User: The target is a maltogenic amylase-like C-terminal domain-containing protein from a Chloroflexota bacterium.

Target sequence: MSDSALFVPPDVVEKWQNALRTREPRALELAYALALALPAEDVAAALLPPTYNAMDTASVEMSSAARALLLEANAKYDALRRGAFKQVDLGNHQVLGFERFGEGEKLLIINNLSAQSQPLKFRDHAGREGWDILNRVEFIFPARVQLEPYEFLWLLVE

Starting minibinder: MKKEYEEEIEVDGEIYKHTFIIYTDDKGEKYPSMRYNRNQKIKEKNSKELSKKIYKILRKLEK

Predicted starting complex, target first:
């Protein structure tokens, strides 16, 4: 229970939920991705309230290609479905970072919950190799990155 | 400040396009975007070297 706890500052959650309520397309896509990447319904409830059905809403607002990409990635990586969960501090309150891991896989999941581009500095990851699951490209961590509004990354780091 | 420009990157005779989106903060530090061209097919044999060349460009920009 406590290892699955998710903390996002209340003002960030409030603005995030407003973006969902107003059906901002990028927020709806991110909500769909979060529903597939977060481990349990009670963890996801911090960002996706019980009365909100991200899967149904996103299927109306997302292209079938975008949905298929996320579903395929979820099916391929067991860590996303049954793996452990650990929130990570990326040094930016607007950006939710967490790991999903198990069976020799470790994924770093990064999410800009805000309507503004957000900076990150990679202290421990800079120069490390990884695989960008959604863009399907090999990737080397830069020292710094800027995330577009509601941008999310699914990175295989082990 | 945000600047966007496309670069052509050669790997083993193949030309790959990469769009750099670079944010510069008040101190002059550069923050690249993670955007990739999903329509571009990258030969598996070139993937790692392409990632290294992109990274080297980003390292030079950080100076």
């Amino acid at each position: 229970m406590s290892d699955s706890a998710l903390f996002v500052p209340p003002d960030v959650v409030e603005k995030w939920q407003n973006a969902l309520r107003t059906r901002e397309p990028r927020a709806l896509e991110l909500a769909y991705a979060l529903a597939l990447a977060l481990p349990a319904e009670d963890v996801a409830a911090a960002l996706l309230p019980p009365t909100y059905n991200a899967m149904d809403t996103a299927s109306v607002e997302m292209s079938s290609a975008a949905r298929a990409l996320l579903l395929e990635a979820n099916a391929k990586y067991d860590a996303l479905r049954r793996g452990a969960f650990k929130q990570v501090d990326l040094g930016n309150h607007q950006v939710l970072g967490f790991e999903r891991f198990g069976e020799g896989e470790k994924l770093l999941i990064i999410n800009n919950l805000s309507a503004q581009s957000q900076p990150l500095k990679f202290r421990d990851h800079a120069g490390r190799e990884g695989w960008d699951i959604l863009n399907r490209v090999e990737f080397i961590f830069p020292a710094r990155v800027q995330l577009e509004p509601y941008e999310f990354l699914w990175l295989l780091v082990e | 400040m945000k600047k966007e420009y496309e670069e052509e990157i050669e790997v083993d005779g193949e030309i790959y396009k990469h769009t750099f989106i670079i944010y510069t903060d008040d101190k002059g530090e550069k923050y690249p975007s993670m955007r990739y061209n999903r329509n571009q097919k990258i030969k598996e044999k070139n993937s790692k070297e392409l990632s290294k060349k992109i990274y080297k460009i980003l390292r030079k920009l950080e100076k």

Reply: Every structure here, and every gain, loss or tie, is computed rather than measured.

User: What does Glu6Ile + Pro32Val do to the binder?

Reply: The variant outperforms the start in silico and becomes the incumbent. Position 6 makes no stable contact either way. Pro32, in strand 3, already pairs its backbone with target Gln146; valine has the amide hydrogen that proline lacks and also pairs with target Arg144. That extra strand pairing plausibly helps, though the mutations are not tested separately.

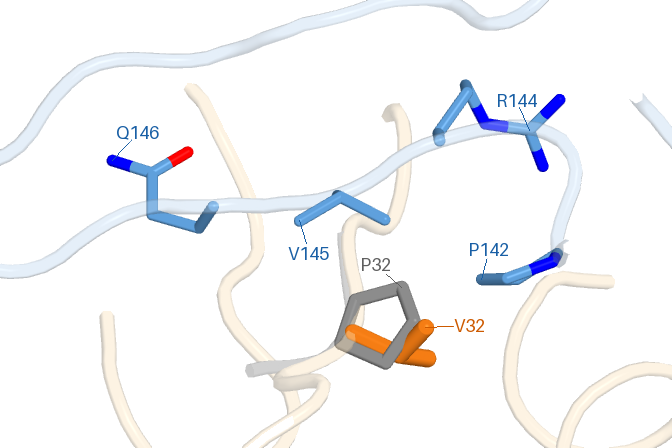
Pro32Val near target Pro142, Arg144 and Gln146, with the old side chain gray, the new one orange and target residues blue. Here and below, any dashes link polar atoms that lie close in one sampled model; the text counts only contacts that most of the models share.

User: And Arg38Ile + Ser51Gly?

Reply: The modelled interface deteriorates. Arg38 reaches from a loop to hydrogen-bond with target Leu134 and Asn135, whereas the shorter, nonpolar isoleucine makes no lasting contact. In the helix, Gly51 gives up serine's packing against target Glu138 and Phe139. Either loss could matter.

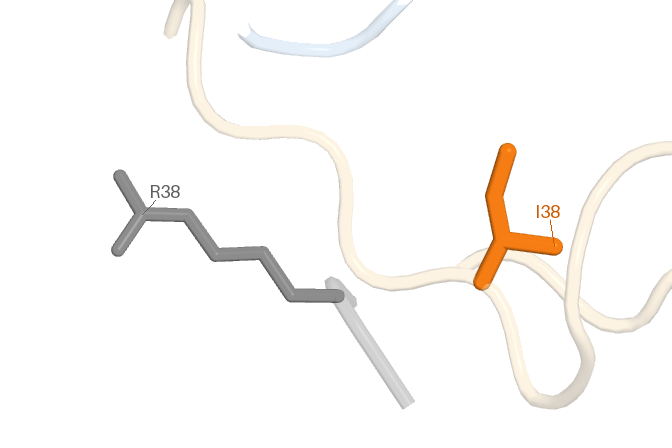
Arg38Ile, with the old binder overlaid on the new pose and no target residue close enough to draw.

User: What about Glu29Asn + Arg38Leu?

Reply: This variant underperforms badly in silico. Uncharged Asn29, in strand 3, loses glutamate's salt bridges to target Lys121 and Arg144. Leu38 touches target Ala66 but cannot replace arginine's hydrogen bonds.

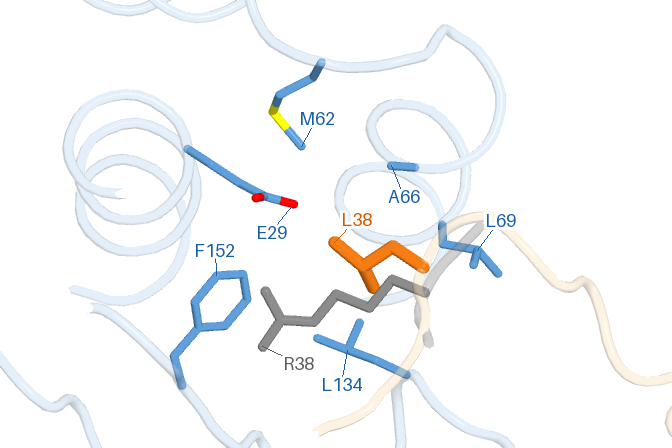
Arg38Leu near target Ala66, Leu69 and Leu134, with the old binder overlaid on the new pose.

User: How does Arg35Ile + Ser51Gly fare?

Reply: The modelled interface improves, and both mutations join the incumbent. Strand position 35 shifts its packing from target Glu151 to Glu148, while Gly51 only grazes the target. Binder Ser33 gains a hydrogen bond to target Glu148, although Val32 loses its pairing with target Arg144. Isoleucine's preference for strands may help. Gly51 now appears in both a gain and a loss, so its own effect is unclear.

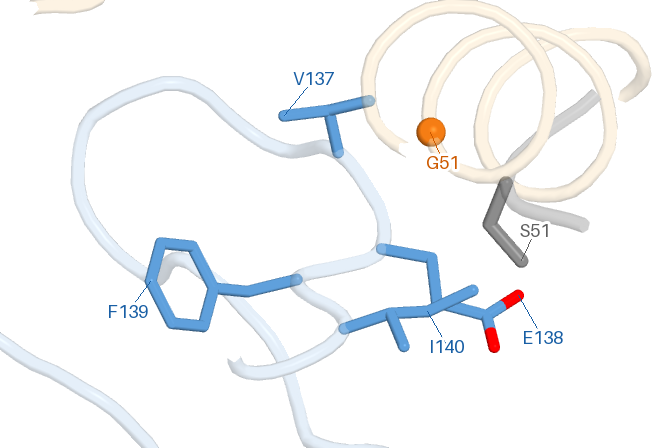
Ser51Gly beside target Val137, Glu138, Phe139 and Ile140.

User: And Ile35Ser + Gly51Ser?

Reply: It underperforms the incumbent in silico. Ser51 recovers its packing on target Glu138 and Phe139, but little Ser35 loses isoleucine's contact with target Glu148, and binder Tyr23 stops packing on target Ser117 and Glu148. Those losses may outweigh the recovery.

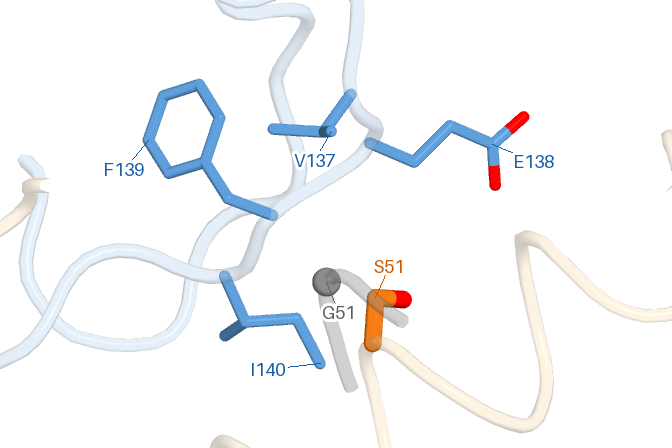
Gly51Ser beside target Val137, Glu138, Phe139 and Ile140.

User: What happens with Lys30Tyr + Tyr31His?

Reply: The modelled interface deteriorates sharply, and no reliable binding arrangement emerges. In the incumbent's strand 3, Lys30 hydrogen-bonds through its backbone to target Arg144, and Tyr31 lies across target Pro119, Lys121, Arg144, Val145 and Gln146. The smaller histidine may cover that patch poorly, though Tyr30 could also be responsible.

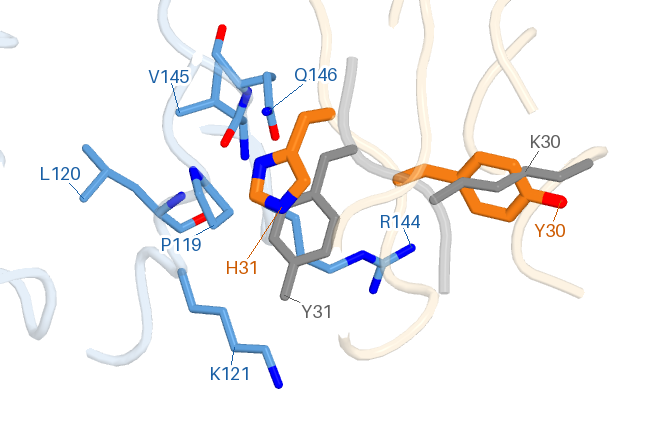
Lys30Tyr + Tyr31His overlaid on the earlier pose, near target Pro119, Lys121, Arg144 and Gln146.

User: And Ser33Lys + Tyr55Arg?

Reply: The variant underperforms heavily in silico, with its placement on the target uncertain. Ser33 hydrogen-bonds to target Gln146 and Glu148, and helical Tyr55 rests on target Ile140. Long, charged side chains may suit neither the close polar contact nor the hydrophobic one.

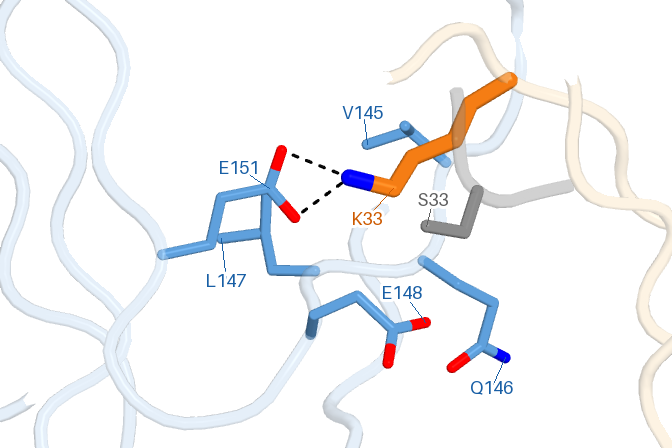
Ser33Lys near target Gln146, Glu148 and Glu151.

User: What about Val32Phe + Ser33Gly?

Reply: The modelled interface deteriorates greatly. Phe32 keeps the backbone pairing with target Gln146 and adds one with Arg144, so pairing alone is evidently insufficient. Gly33 loses serine's hydrogen bonds to target Gln146 and Glu148, and its flexibility may loosen the strand.

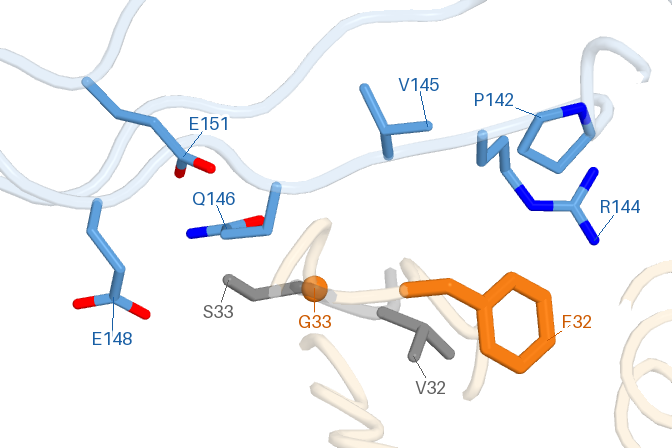
Val32Phe + Ser33Gly along target Arg144, Val145, Gln146 and Glu148.

User: How about Glu29Arg + Val32Ala?

Reply: In silico, it underperforms by a wide margin. Arg29 replaces the salt bridges to target Lys121 and Arg144 with a positive charge close to Lys121, which probably repels it. Ala32 retains the backbone pairing with target Gln146, but alanine favors strands less than valine does.

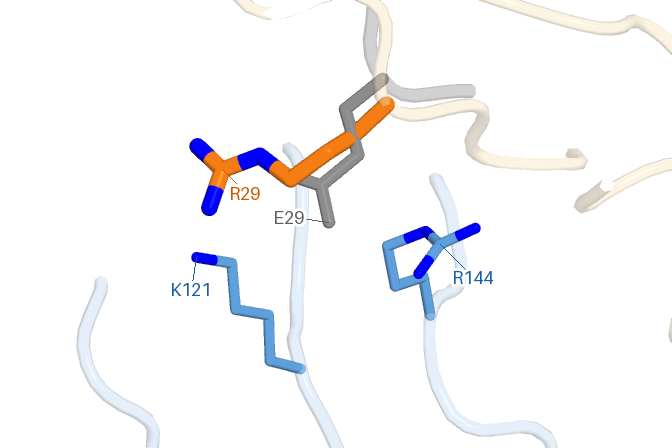
Glu29Arg beside target Lys121 and Arg144.

User: And Val32Pro + Glu62Lys?

Reply: The modelled interface deteriorates markedly. Pro32 still pairs with target Gln146, but binder Ser33 loses its packing next door. Near the helix's end, Glu62 hydrogen-bonds with target Arg144, whereas Lys62 brings a like charge close to it. Repulsion and a less regular strand could both contribute.

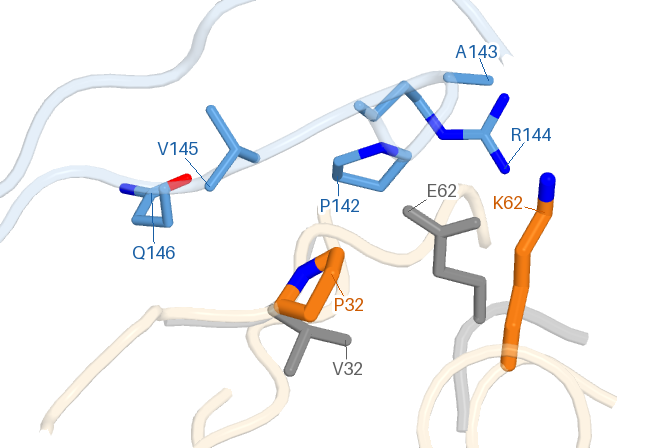
Val32Pro + Glu62Lys near target Pro142, Arg144 and Gln146.

User: What does Glu29Asp + Leu58Arg do?

Reply: The modelled interface holds about level, and the incumbent stays. Shorter Asp29 keeps the negative charge but loses both salt bridges, only brushing target Arg144. In the helix, Arg58 packs on target Pro142 as leucine does. Those salt bridges therefore seem dispensable, unless Arg58 compensates.

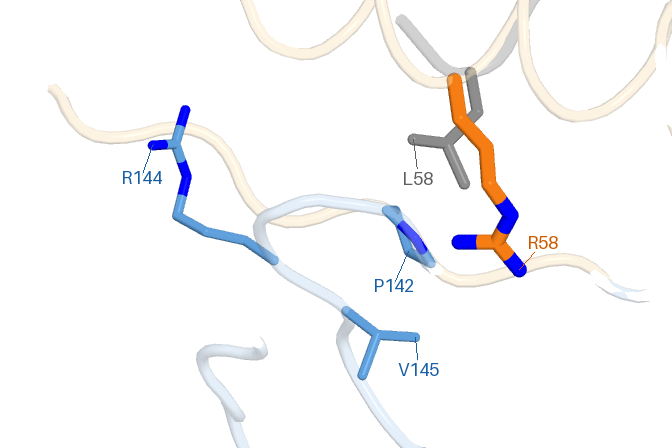
Leu58Arg near target Pro142, Arg144 and Val145.

User: And Ile35His + Tyr36Asp?

Reply: This pair underperforms in silico. His35 makes only a glancing contact with target Glu148, where isoleucine packs. In the adjoining loop, Asp36 gives up tyrosine's packing on target Asn135 and Val137, probably being too small and polar to cover them.

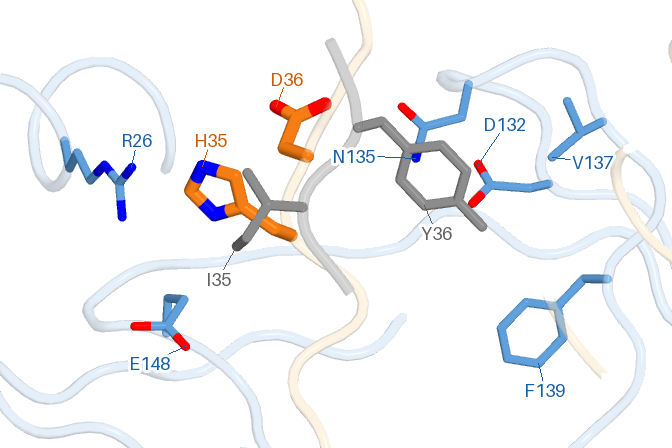
Ile35His + Tyr36Asp near target Asn135, Val137 and Glu148.

User: What about Ser47Ala + Glu62Met?

Reply: The modelled interface improves, making this the incumbent. Ala47 keeps serine's packing on target Trp131 and its backbone bond with target Glu138. Met62 loses glutamate's hydrogen bonds but still packs on target Arg144. Binder Val32 regains its pairing with that arginine, and binder Ile42 now meets target Val137. Both new residues are nonpolar and favor helices, which may explain the gain.

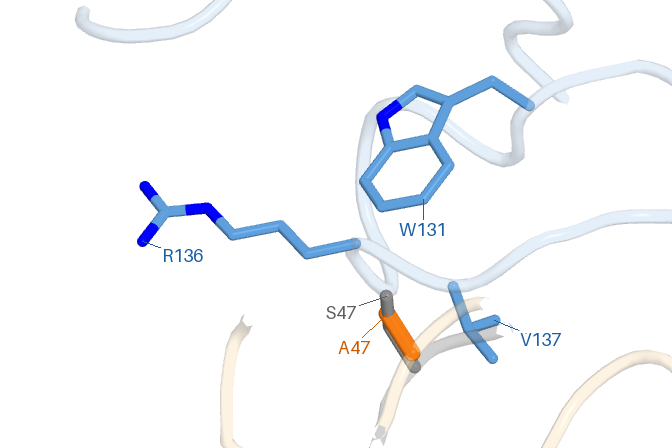
Ser47Ala near target Trp131, Arg136 and Val137.

User: How does Tyr23Phe + Val32Ile fare?

Reply: It underperforms the incumbent in silico. Ile32 reproduces valine's contacts. Phe23, in strand 2, lacks tyrosine's hydroxyl and loses both the hydrogen bond to target Glu148 and the packing on target Ser117, making it the likelier cause.

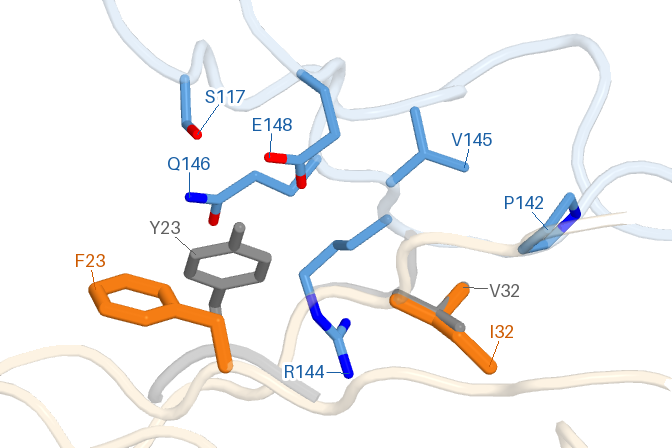
Tyr23Phe + Val32Ile near target Ser117, Val145, Gln146 and Glu148.

User: And Tyr36His + Lys52Phe?

Reply: The modelled interface deteriorates steeply. His36 keeps tyrosine's contact with target Asn135 but loses Val137, while helical Phe52 packs on target Ile140 as lysine does. Such modest changes hardly explain so large a drop.

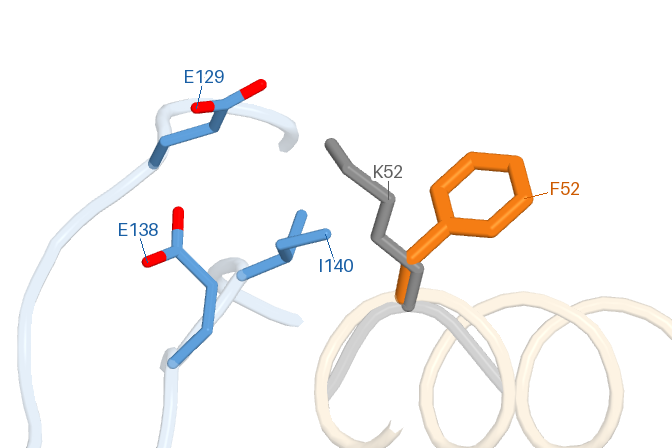
Lys52Phe near target Glu129, Glu138 and Ile140.

User: What about Tyr36Phe + Leu58Phe?

Reply: The variant underperforms severely in silico. Phe36 still packs on target Asn135 and Val137, and Phe58 on target Pro142. Binder Ile42 loses touch with target Val137, but the contacts leave the size of the decline unexplained.

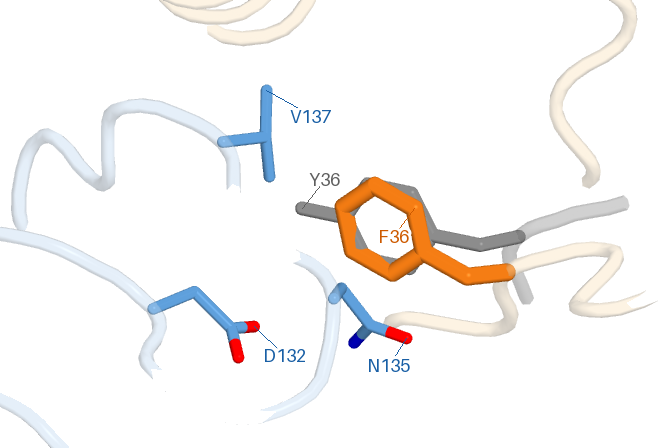
Tyr36Phe near target Asp132, Asn135 and Val137.

User: Which design comes out best, and what does this target want?

Reply: The best carries Glu6Ile + Pro32Val + Arg35Ile + Ser47Ala + Ser51Gly + Glu62Met. It far outperforms the start in silico, with a confidently predicted interface.

Its sequence is: MKKEYIEEIEVDGEIYKHTFIIYTDDKGEKYVSMIYNRNQKIKEKNAKELGKKIYKILRKLMK

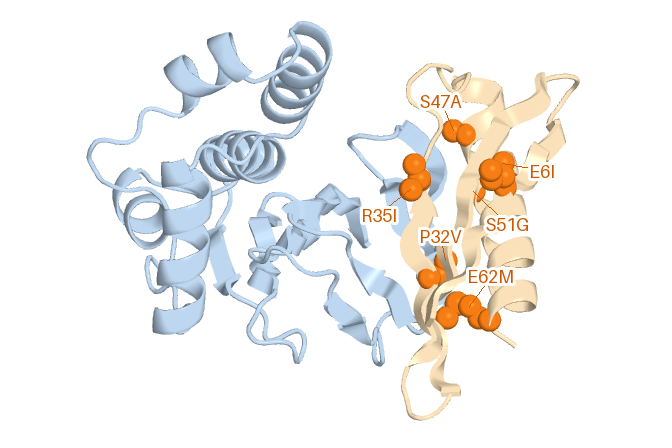
The final complex, with the target pale blue, the binder pale orange and side chains that differ from the start as orange spheres.

The predictions favor a binder strand paired with target Arg144 and Gln146. They favor binder Tyr31 for broad aromatic packing, a compact, branched valine at 32, and hydroxyls on Ser33 and Tyr23 to hydrogen-bond with target Glu148. Binder position 29 tolerates either acidic residue near target Lys121.

Beside that strand, they favor covering the target's hydrophobic patches: binder Tyr36 on Val137, Ala47 on Trp131, Tyr55 on Ile140 and Leu58 on Pro142, with Met62 against the target's Arg144.

The modelled results argue against positive charge at binder positions 29 and 62, glycine or lysine at 33, and replacing Tyr31, Tyr36 or Arg38. Because every variant changes two residues, these single-position preferences remain inferences.